Mutating a minibinder against a pentapeptide repeat protein

The target was Pentapeptide repeats (8 copies), from Pirellulaceae.

Target sequence: MHSSITMQNSADNMDVVAQDQTFTDCIAEGSHFEGATLTRVTFTRCDLYWASFFMALLADVTFDQCDLRGSDFKDATMRYCRFLNCDIGTDAIGGQTEFGDNDLSTVQFINCRGR

Starting minibinder sequence: SVATAVARGVNGIVRALIGATNLSDDQKERIKERIKAFKQSYLDVIESDENDDEKLIELYEELVEIVIEIANQ

Folding the sequences together gives this model.
């Protein structure tokens, strides 16, 4: 049995264990994924502005054409994740996408603003 | 599945860590580092050819013991 991600502004997704899911054209600003476990999940053209993935486990997760300005990936475990055509730069109020000291050796950034 | 149940357990530990008001900064940092180490091991097991439910349970039980030990210091 798999938990469902709630793609809404400020949604609490901290308890989610989700796999093999795709979300397209969703608006989920400030959504909470702290500690969540996501495997083979794709976000396409999603607004994830200021979303938090603090301490999440992200395996084979793809962000494609997403707005991730201000989002937080600090202390996340990330393997084989891809950021394609994303905005991971600084927003107008100084918020920036944060990766902290994460091991990004298996993470790809392709055509991203801020990288 | 065992992998899903273990993941939910660890998600709950993270939620508790974020919400904790009775732990020092040093305790929180040490617990965070152990959770990160656990997640690396979890992925190693999940991505291996062996699919070892017993190993996942062992790793989770070890994490719980360590978290409790740190929280009591």
């Amino acid at each position: 049995m798999h938990s469902s991600i709630t793609m809404q502004n400020s949604a609490d997704n901290m308890d989610v264990v989700a796999q093999d899911q795709t979300f397209t054209d969703c608006i989920a600003e400030g959504s909470h994924f702290e500690g969540a476990t996501l495997t083979r999940v794709t976000f396409t053209r999603c607004d994830l502005y200021w979303a938090s993935f603090f301490m999440a486990l992200l395996a084979d997760v793809t962000f494609d054409q997403c707005d991730l300005r201000g989002s937080d990936f600090k202390d996340a475990t990330m393997r084989y994740c891809r950021f394609l055509n994303c905005d991971i730069g600084t927003d107008a109020i100084g918020g920036q996408t944060e990766f902290g000291d994460n091991d990004l050796s298996t993470v790809q950034f392709i055509n991203c603003r801020g990288r | 599945s065992v992998a899903t149940a273990v993941a939910r357990g660890v998600n709950g530990i993270v939620r508790a860590l974020i919400g904790a008001t009775n732990l020092s900064d040093d305790q929180k940092e040490r617990i965070k580092e152990r959770i990160k180490a656990f997640k690396q091991s979890y992925l190693d097991v999940i991505e291996s050819d062996e699919n070892d439910d017993e190993k996942l349970i062992e790793l989770y039980e070890e994490l719980v013991e360590i978290v409790i030990e740190i929280a009591n210091q």

All structures and binding changes here were computed rather than measured, and reflect how a predictive model judged each variant's interface.

Candidate 1. In the Lys32→Tyr/Lys36→Gln variant, predicted recognition of the target was far poorer. In the parent, both lysines lay on the binder's second helix and formed salt bridges with Asp75 in a target loop, while Lys32 also rested against the target's Met55. The variant could not be placed on the target with confidence. Tyrosine and glutamine can donate hydrogen bonds but carry no charge, so leaving the aspartate without its positive partners was a plausible cause. Because the mutations came together, their shares of the decline could not be separated.

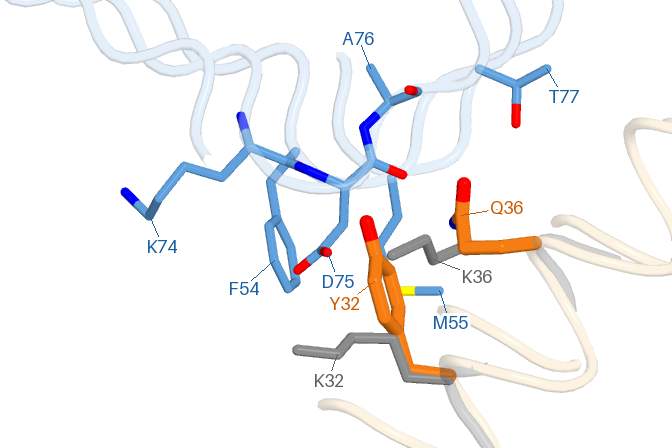
Lys32→Tyr/Lys36→Gln laid onto the parent's pose near the target's Met55, Asp75 and Thr77, with old side chains in gray, new ones in orange and target residues in blue. Only one of the repeated predictions is pictured each time, with dashes for its possible hydrogen bonds; the text counts only contacts that most of the models share.

Candidate 2. There was reason to expect that Ser48→Gln would make binding to the target stronger. Position 48 sat in a binder loop just beyond the second helix, and neither serine nor glutamine kept up any contact with the target. The contacts therefore did not explain the gain, although an indirect effect on the end of the helix was conceivable. This candidate became the parent.

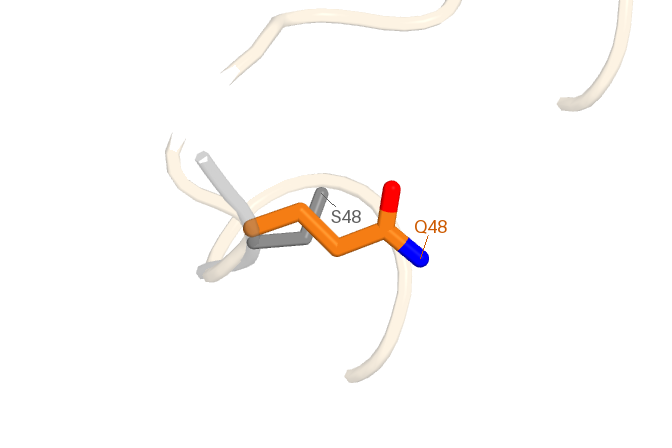
Ser48→Gln, with no target residue near enough to be drawn.

Candidate 3. The Asn11→Pro variant was predicted to lose much of its affinity for the target. From the binder's first helix, Asn11 had hydrogen-bonded to the backbone of the target's Asp15 and Val16, and also to the target's Thr37. With proline, no reliable bound arrangement emerged. Proline has no side-chain amide to make such bonds, and it lacks the backbone NH that a helix needs at an interior position. Lost polar contacts, a distorted helix or both could have been responsible.

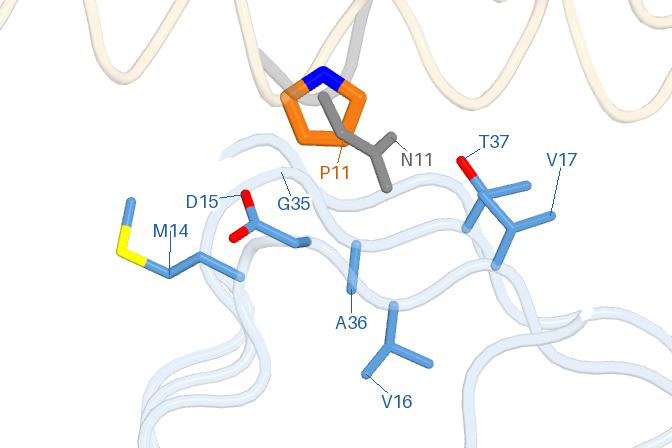
Asn11→Pro laid onto the parent's pose beside the target's Asp15, Val16 and Thr37.

Candidate 4. For Asn11→Gln, the affinity forecast was a steep decline from the parent. Glutamine retained the amide and suits helices well, yet the model again found no convincing placement for the binder. The side chain was longer by just one methylene group. Since hydrogen bonds depend on distance and angle, and the target's backbone offers little freedom to adjust, the result suggested that the reach of asparagine mattered as well as its chemistry.

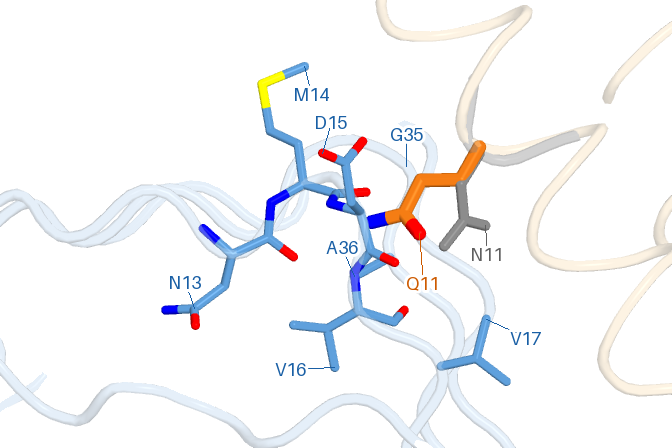
Asn11→Gln laid onto the parent's pose near the target's Asp15, Val16 and Gly35.

Candidate 5. The Leu43→Tyr variant was modelled as a much worse binder than the parent. Leu43, on the binder's second helix, had nestled against Leu57 and Arg79 in the target's strands. The tyrosine variant had no dependable pose, so its new contacts could not be read. A long, rigid ring ending in a hydroxyl may have been a poor match for a spot that accommodated leucine's compact, branched shape.

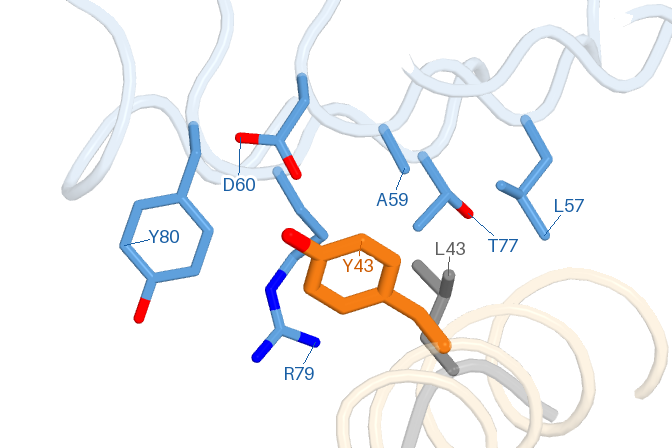
Leu43→Tyr among the target's Leu57, Ala59, Arg79 and Tyr80.

Candidate 6. When Arg8→Thr was introduced into the parent, predicted binding to the target improved. On the binder's first helix, arginine had lain against the target's Val17 and hydrogen-bonded to the backbone of the target's Met1. Threonine only grazed Val17, while the binder's Asn11 picked up a contact with the target's Ala36. The arginine's contacts were evidently dispensable, and removing a long, flexible side chain may have let the helix settle more closely. The mutation was carried forward alongside Gln48.

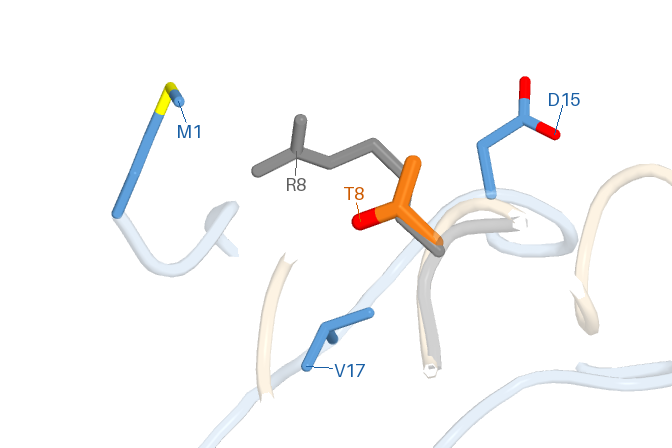
Arg8→Thr near the target's Met1, Asp15 and Val17.

Candidate 7. In the Lys32→Arg variant, computed recognition of the target was much poorer. Arginine preserved the salt bridge with the target's Asp75 and the contact with the target's Met55, giving up only lysine's close packing against the aspartate. That small difference hardly accounted for so large a drop. The broad, flat guanidinium group may have fitted less well than lysine's small amino group, which would mean that positive charge alone was not enough here.

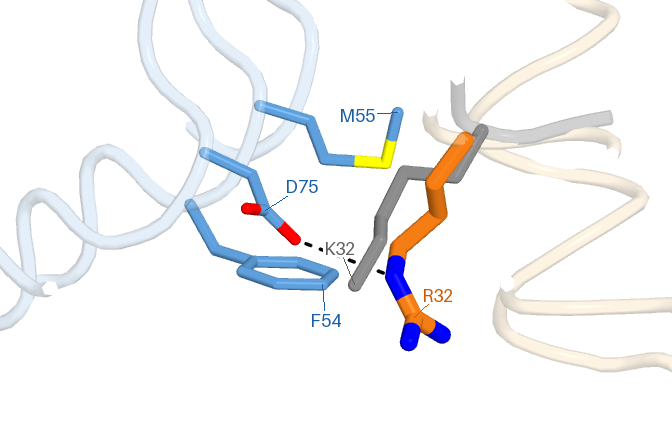
Lys32→Arg beside the target's Phe54, Met55 and Asp75.

Candidate 8. Arg15→Gln/Arg34→Ala was expected to make binding to the target far weaker. Arg15, on the binder's first helix, had formed salt bridges with the target's Asp12 and Asp15 and leaned on the target's Met14. Arg34, on the binder's second helix, had no lasting contact with the target. The variant's position in the complex was left uncertain. Losing a positive charge beside an acidic patch was the more obvious explanation, but neither mutation was tried alone, and an indirect role for Arg34 remained possible.

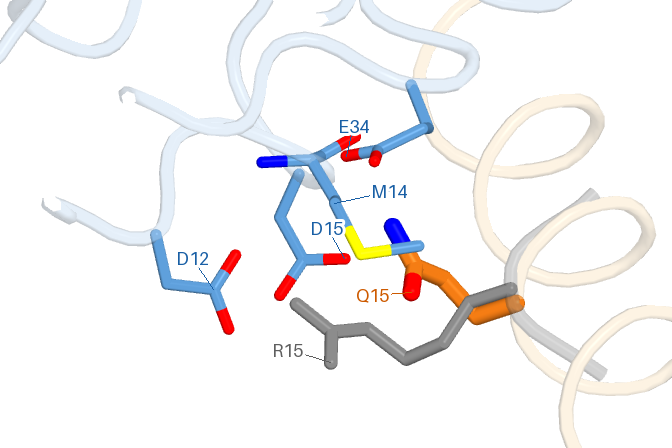
Arg15→Gln laid onto the parent's pose near the target's Asp12, Met14, Asp15 and Glu34.

Candidate 9. The Asn11→His variant was predicted to suffer a large loss of affinity for the target. In the parent, Asn11 still made its hydrogen bonds and now also touched the target's Ala36. Histidine can both donate and accept hydrogen bonds, but it does so from a bulkier ring, and no trustworthy pose resulted. Taken with proline and glutamine, this pointed to a site that needed a short polar side chain with asparagine's particular geometry.

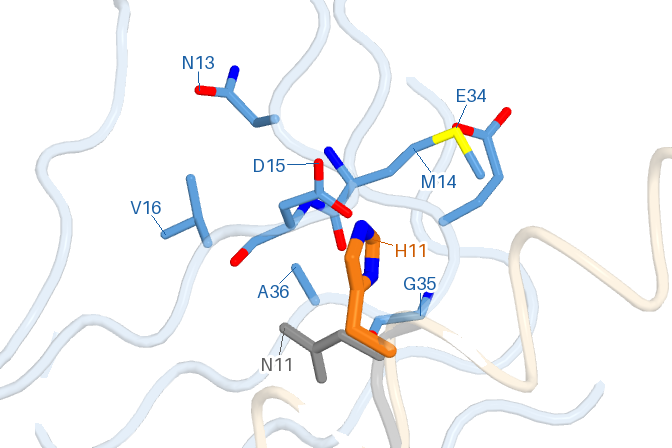
Asn11→His laid onto the parent's pose near the target's Asp15, Val16, Gly35 and Ala36.

Candidate 10. For Lys39→Gln/Glu47→Trp, the affinity forecast was an improvement over the parent. Both positions lay on the binder's second helix. Gln39 kept lysine's hydrogen bond to the backbone of the target's Met55 and its packing on the target's Leu57 and Thr77, and it added a hydrogen bond to Thr77. Trp47 gave up glutamate's salt bridge with the target's Arg79 and instead lay against the target's Ala59 and Tyr80. Meanwhile, the binder's Asn11 moved away from the target's Asp15, bonding to the backbone of the target's Glu34 and touching its Val16 and Gly35. A neutral amide suits a threonine hydroxyl, and an indole can cover nonpolar surface, so either mutation or both could have helped. Both entered the new parent.

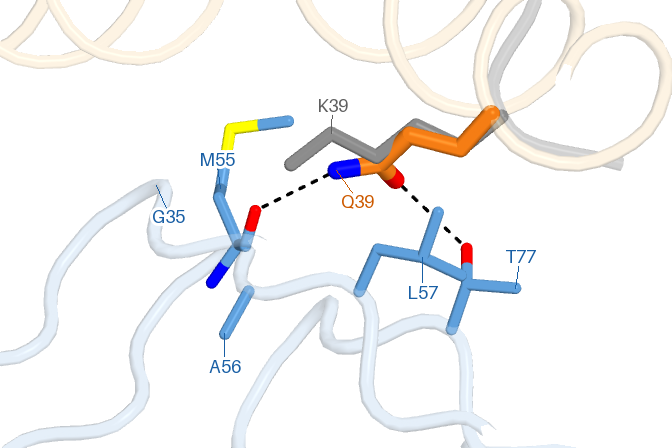
Lys39→Gln beside the target's Met55, Leu57 and Thr77.

Candidate 11. The Ile35→Phe variant was predicted to be a far worse binder than the parent. Both side chains reached from the binder's second helix to the target's Met55, but with phenylalanine the binder shifted on the target. Its Ala7 came away from the target's Val17 and Thr37, and its Asn11 from the target's Val16, although its Arg15 gained a salt bridge with the target's Asp15. The larger ring probably acted as a wedge, preserving a local contact while disturbing the seating of the other helix.

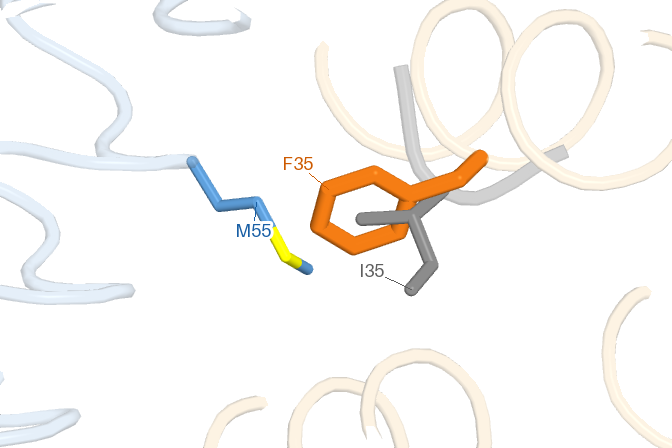
Ile35→Phe next to the target's Met55.

Candidate 12. When Leu17→Ile/Leu43→Val was introduced into the parent, modelled binding to the target declined sharply. On the binder's first helix, Leu17 had only brushed the target's Met55, whereas Ile17 pressed against both Phe54 and Met55. Val43 retained leucine's contacts with the target's Leu57, Ala59 and Arg79. Salt bridges appeared between the binder's Arg15 and the target's Asp15, and between the binder's Asp44 and the target's Arg79. However, the binder's Asn11 lost its hold on the target's Val16, Glu34 and Gly35. That loss may have outweighed the additions, and both new side chains were beta-branched, which helices favor less than leucine. Neither mutation could be singled out.

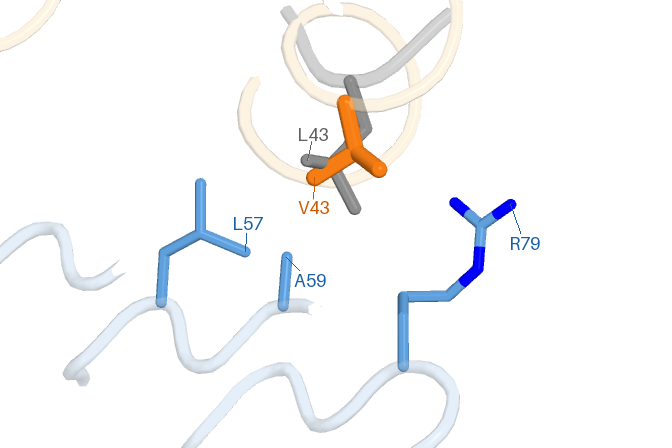
Leu43→Val beside the target's Leu57, Ala59 and Arg79.

Candidate 13. In the Thr8→Ala variant, predicted recognition of the target was essentially intact. Like threonine, alanine made only glancing contact with the target's Val17. Threonine's hydroxyl thus seemed to contribute little, and the earlier gain at this position probably came from removing arginine. With no clear advantage to alanine, the parent kept Thr8.

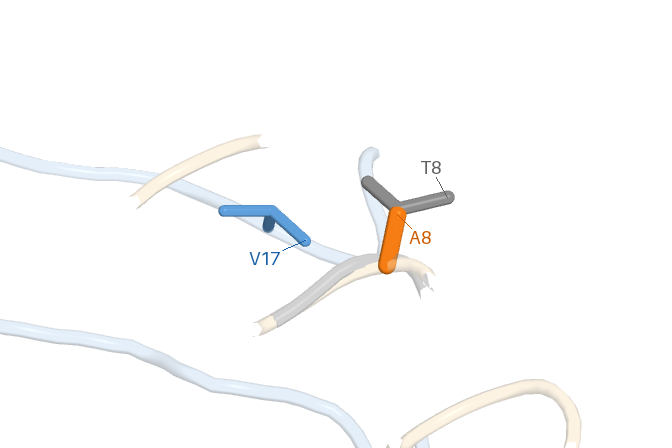
Thr8→Ala near the target's Val17.

Candidate 14. There was reason to expect that Ala7→Ile would make binding to the target weaker. Alanine on the binder's first helix had fitted against Val17 and Thr37 in the target's strands, and isoleucine touched the same residues. Elsewhere, the binder's Val14 lost contact with the target's Glu34, and the binder's Tyr42 with the target's Thr37. The added bulk apparently found no new partner and may have held the binder slightly off the surface.

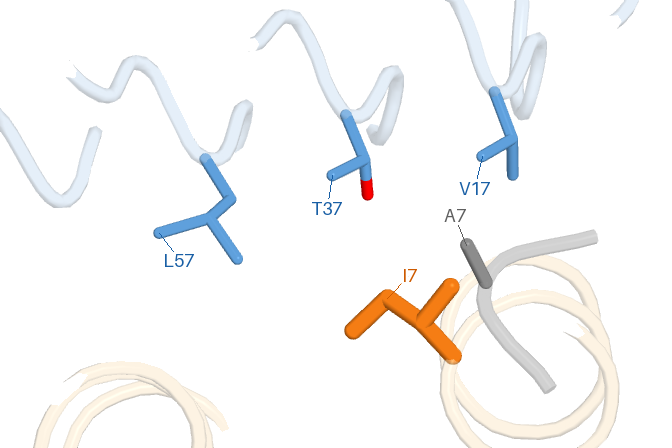
Ala7→Ile near the target's Val17, Thr37 and Leu57.

Candidate 15. The Ala7→Phe/Lys36→His variant was projected to lose a great deal of affinity for the target. Phe7 kept the contact with the target's Thr37 but traded Val17 for Leu57. His36 hydrogen-bonded to the target's Thr77 in place of lysine's salt bridge with the target's Asp75. The binder's Asn11 left the target's Val16, Glu34 and Gly35 for the backbone of its Met14, while the binder's Arg15 paired with the target's Asp12 and Asp15. Crowding at position 7 would agree with the isoleucine result, and a shorter, mostly neutral histidine is a poor stand-in for lysine, but the two effects were not separated.

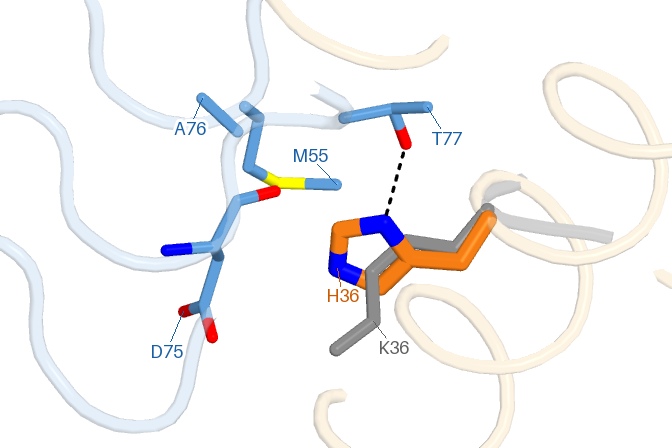
Lys36→His near the target's Met55, Asp75 and Thr77.

Candidate 16. For Leu43→Met, the affinity forecast was a large decline from the parent. Methionine kept the contacts with the target's Leu57, Ala59 and Arg79 and also reached its Thr77. The binder's Asp44 gained a salt bridge with the target's Arg79, while the binder's Val14 lost touch with the target's Glu34. These changes did not readily explain the size of the drop. Alongside tyrosine and the paired valine mutation, the result suggested that this site preferred leucine's shape over hydrophobicity in general.

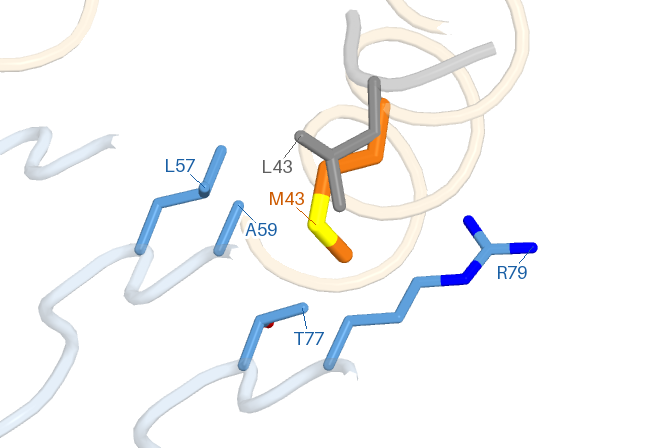
Leu43→Met among the target's Leu57, Ala59, Thr77 and Arg79.

The best design overall was candidate 10, which carried Arg8→Thr/Lys39→Gln/Glu47→Trp/Ser48→Gln. It was predicted to bind far better than the starting design, and its interface was modelled with confidence.

Final sequence: SVATAVATGVNGIVRALIGATNLSDDQKERIKERIKAFQQSYLDVIWQDENDDEKLIELYEELVEIVIEIANQ

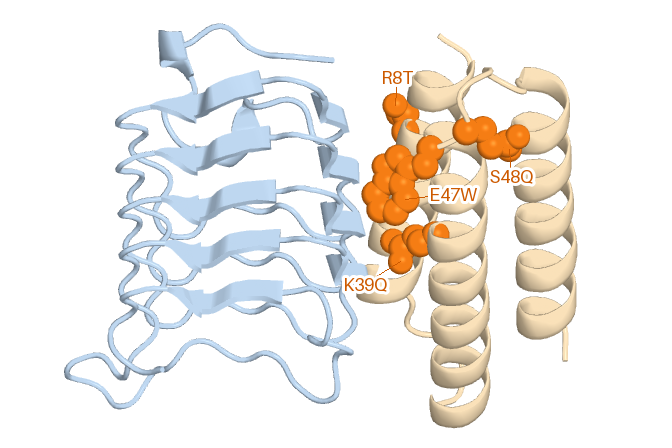
The whole final complex, with the target in pale blue, the binder in pale orange and the side chains that differ from the start as orange spheres.

For this target, the predictions favored two helices seated closely against its strands and loops. On the binder's first helix, they favored a small alanine at position 7 against the target's Val17 and Thr37, a short side chain at position 8, and above all asparagine at position 11, within reach of the target's backbone. The binder's Val14 and Ile18 supplied nonpolar contacts around the target's Glu34, Phe54 and Met55, and its Arg15 offered a positive charge to nearby acidic residues, finally the target's Glu34.

On the binder's second helix, the predictions favored lysines at positions 32 and 36 facing the target's Asp75, isoleucine at 35 against the target's Met55, and leucine at 43 against the target's Leu57, Ala59 and Arg79. The binder's Gln40 and Tyr42 supported this face through the target's Arg79 and Leu57, respectively. Glutamine at 39, bonded to the target's Thr77, and tryptophan at 47, covering the target's Ala59 and Tyr80, were favored as a pair, while glutamine at 48 helped for no visible reason. The predictions argued against adding bulk at binder positions 7 and 35, replacing Asn11 or Leu43, and removing the positive charges that faced the target's acidic residues. Even conservative swaps could be costly, and new contacts were no sign of better predicted binding when the existing fit was disturbed.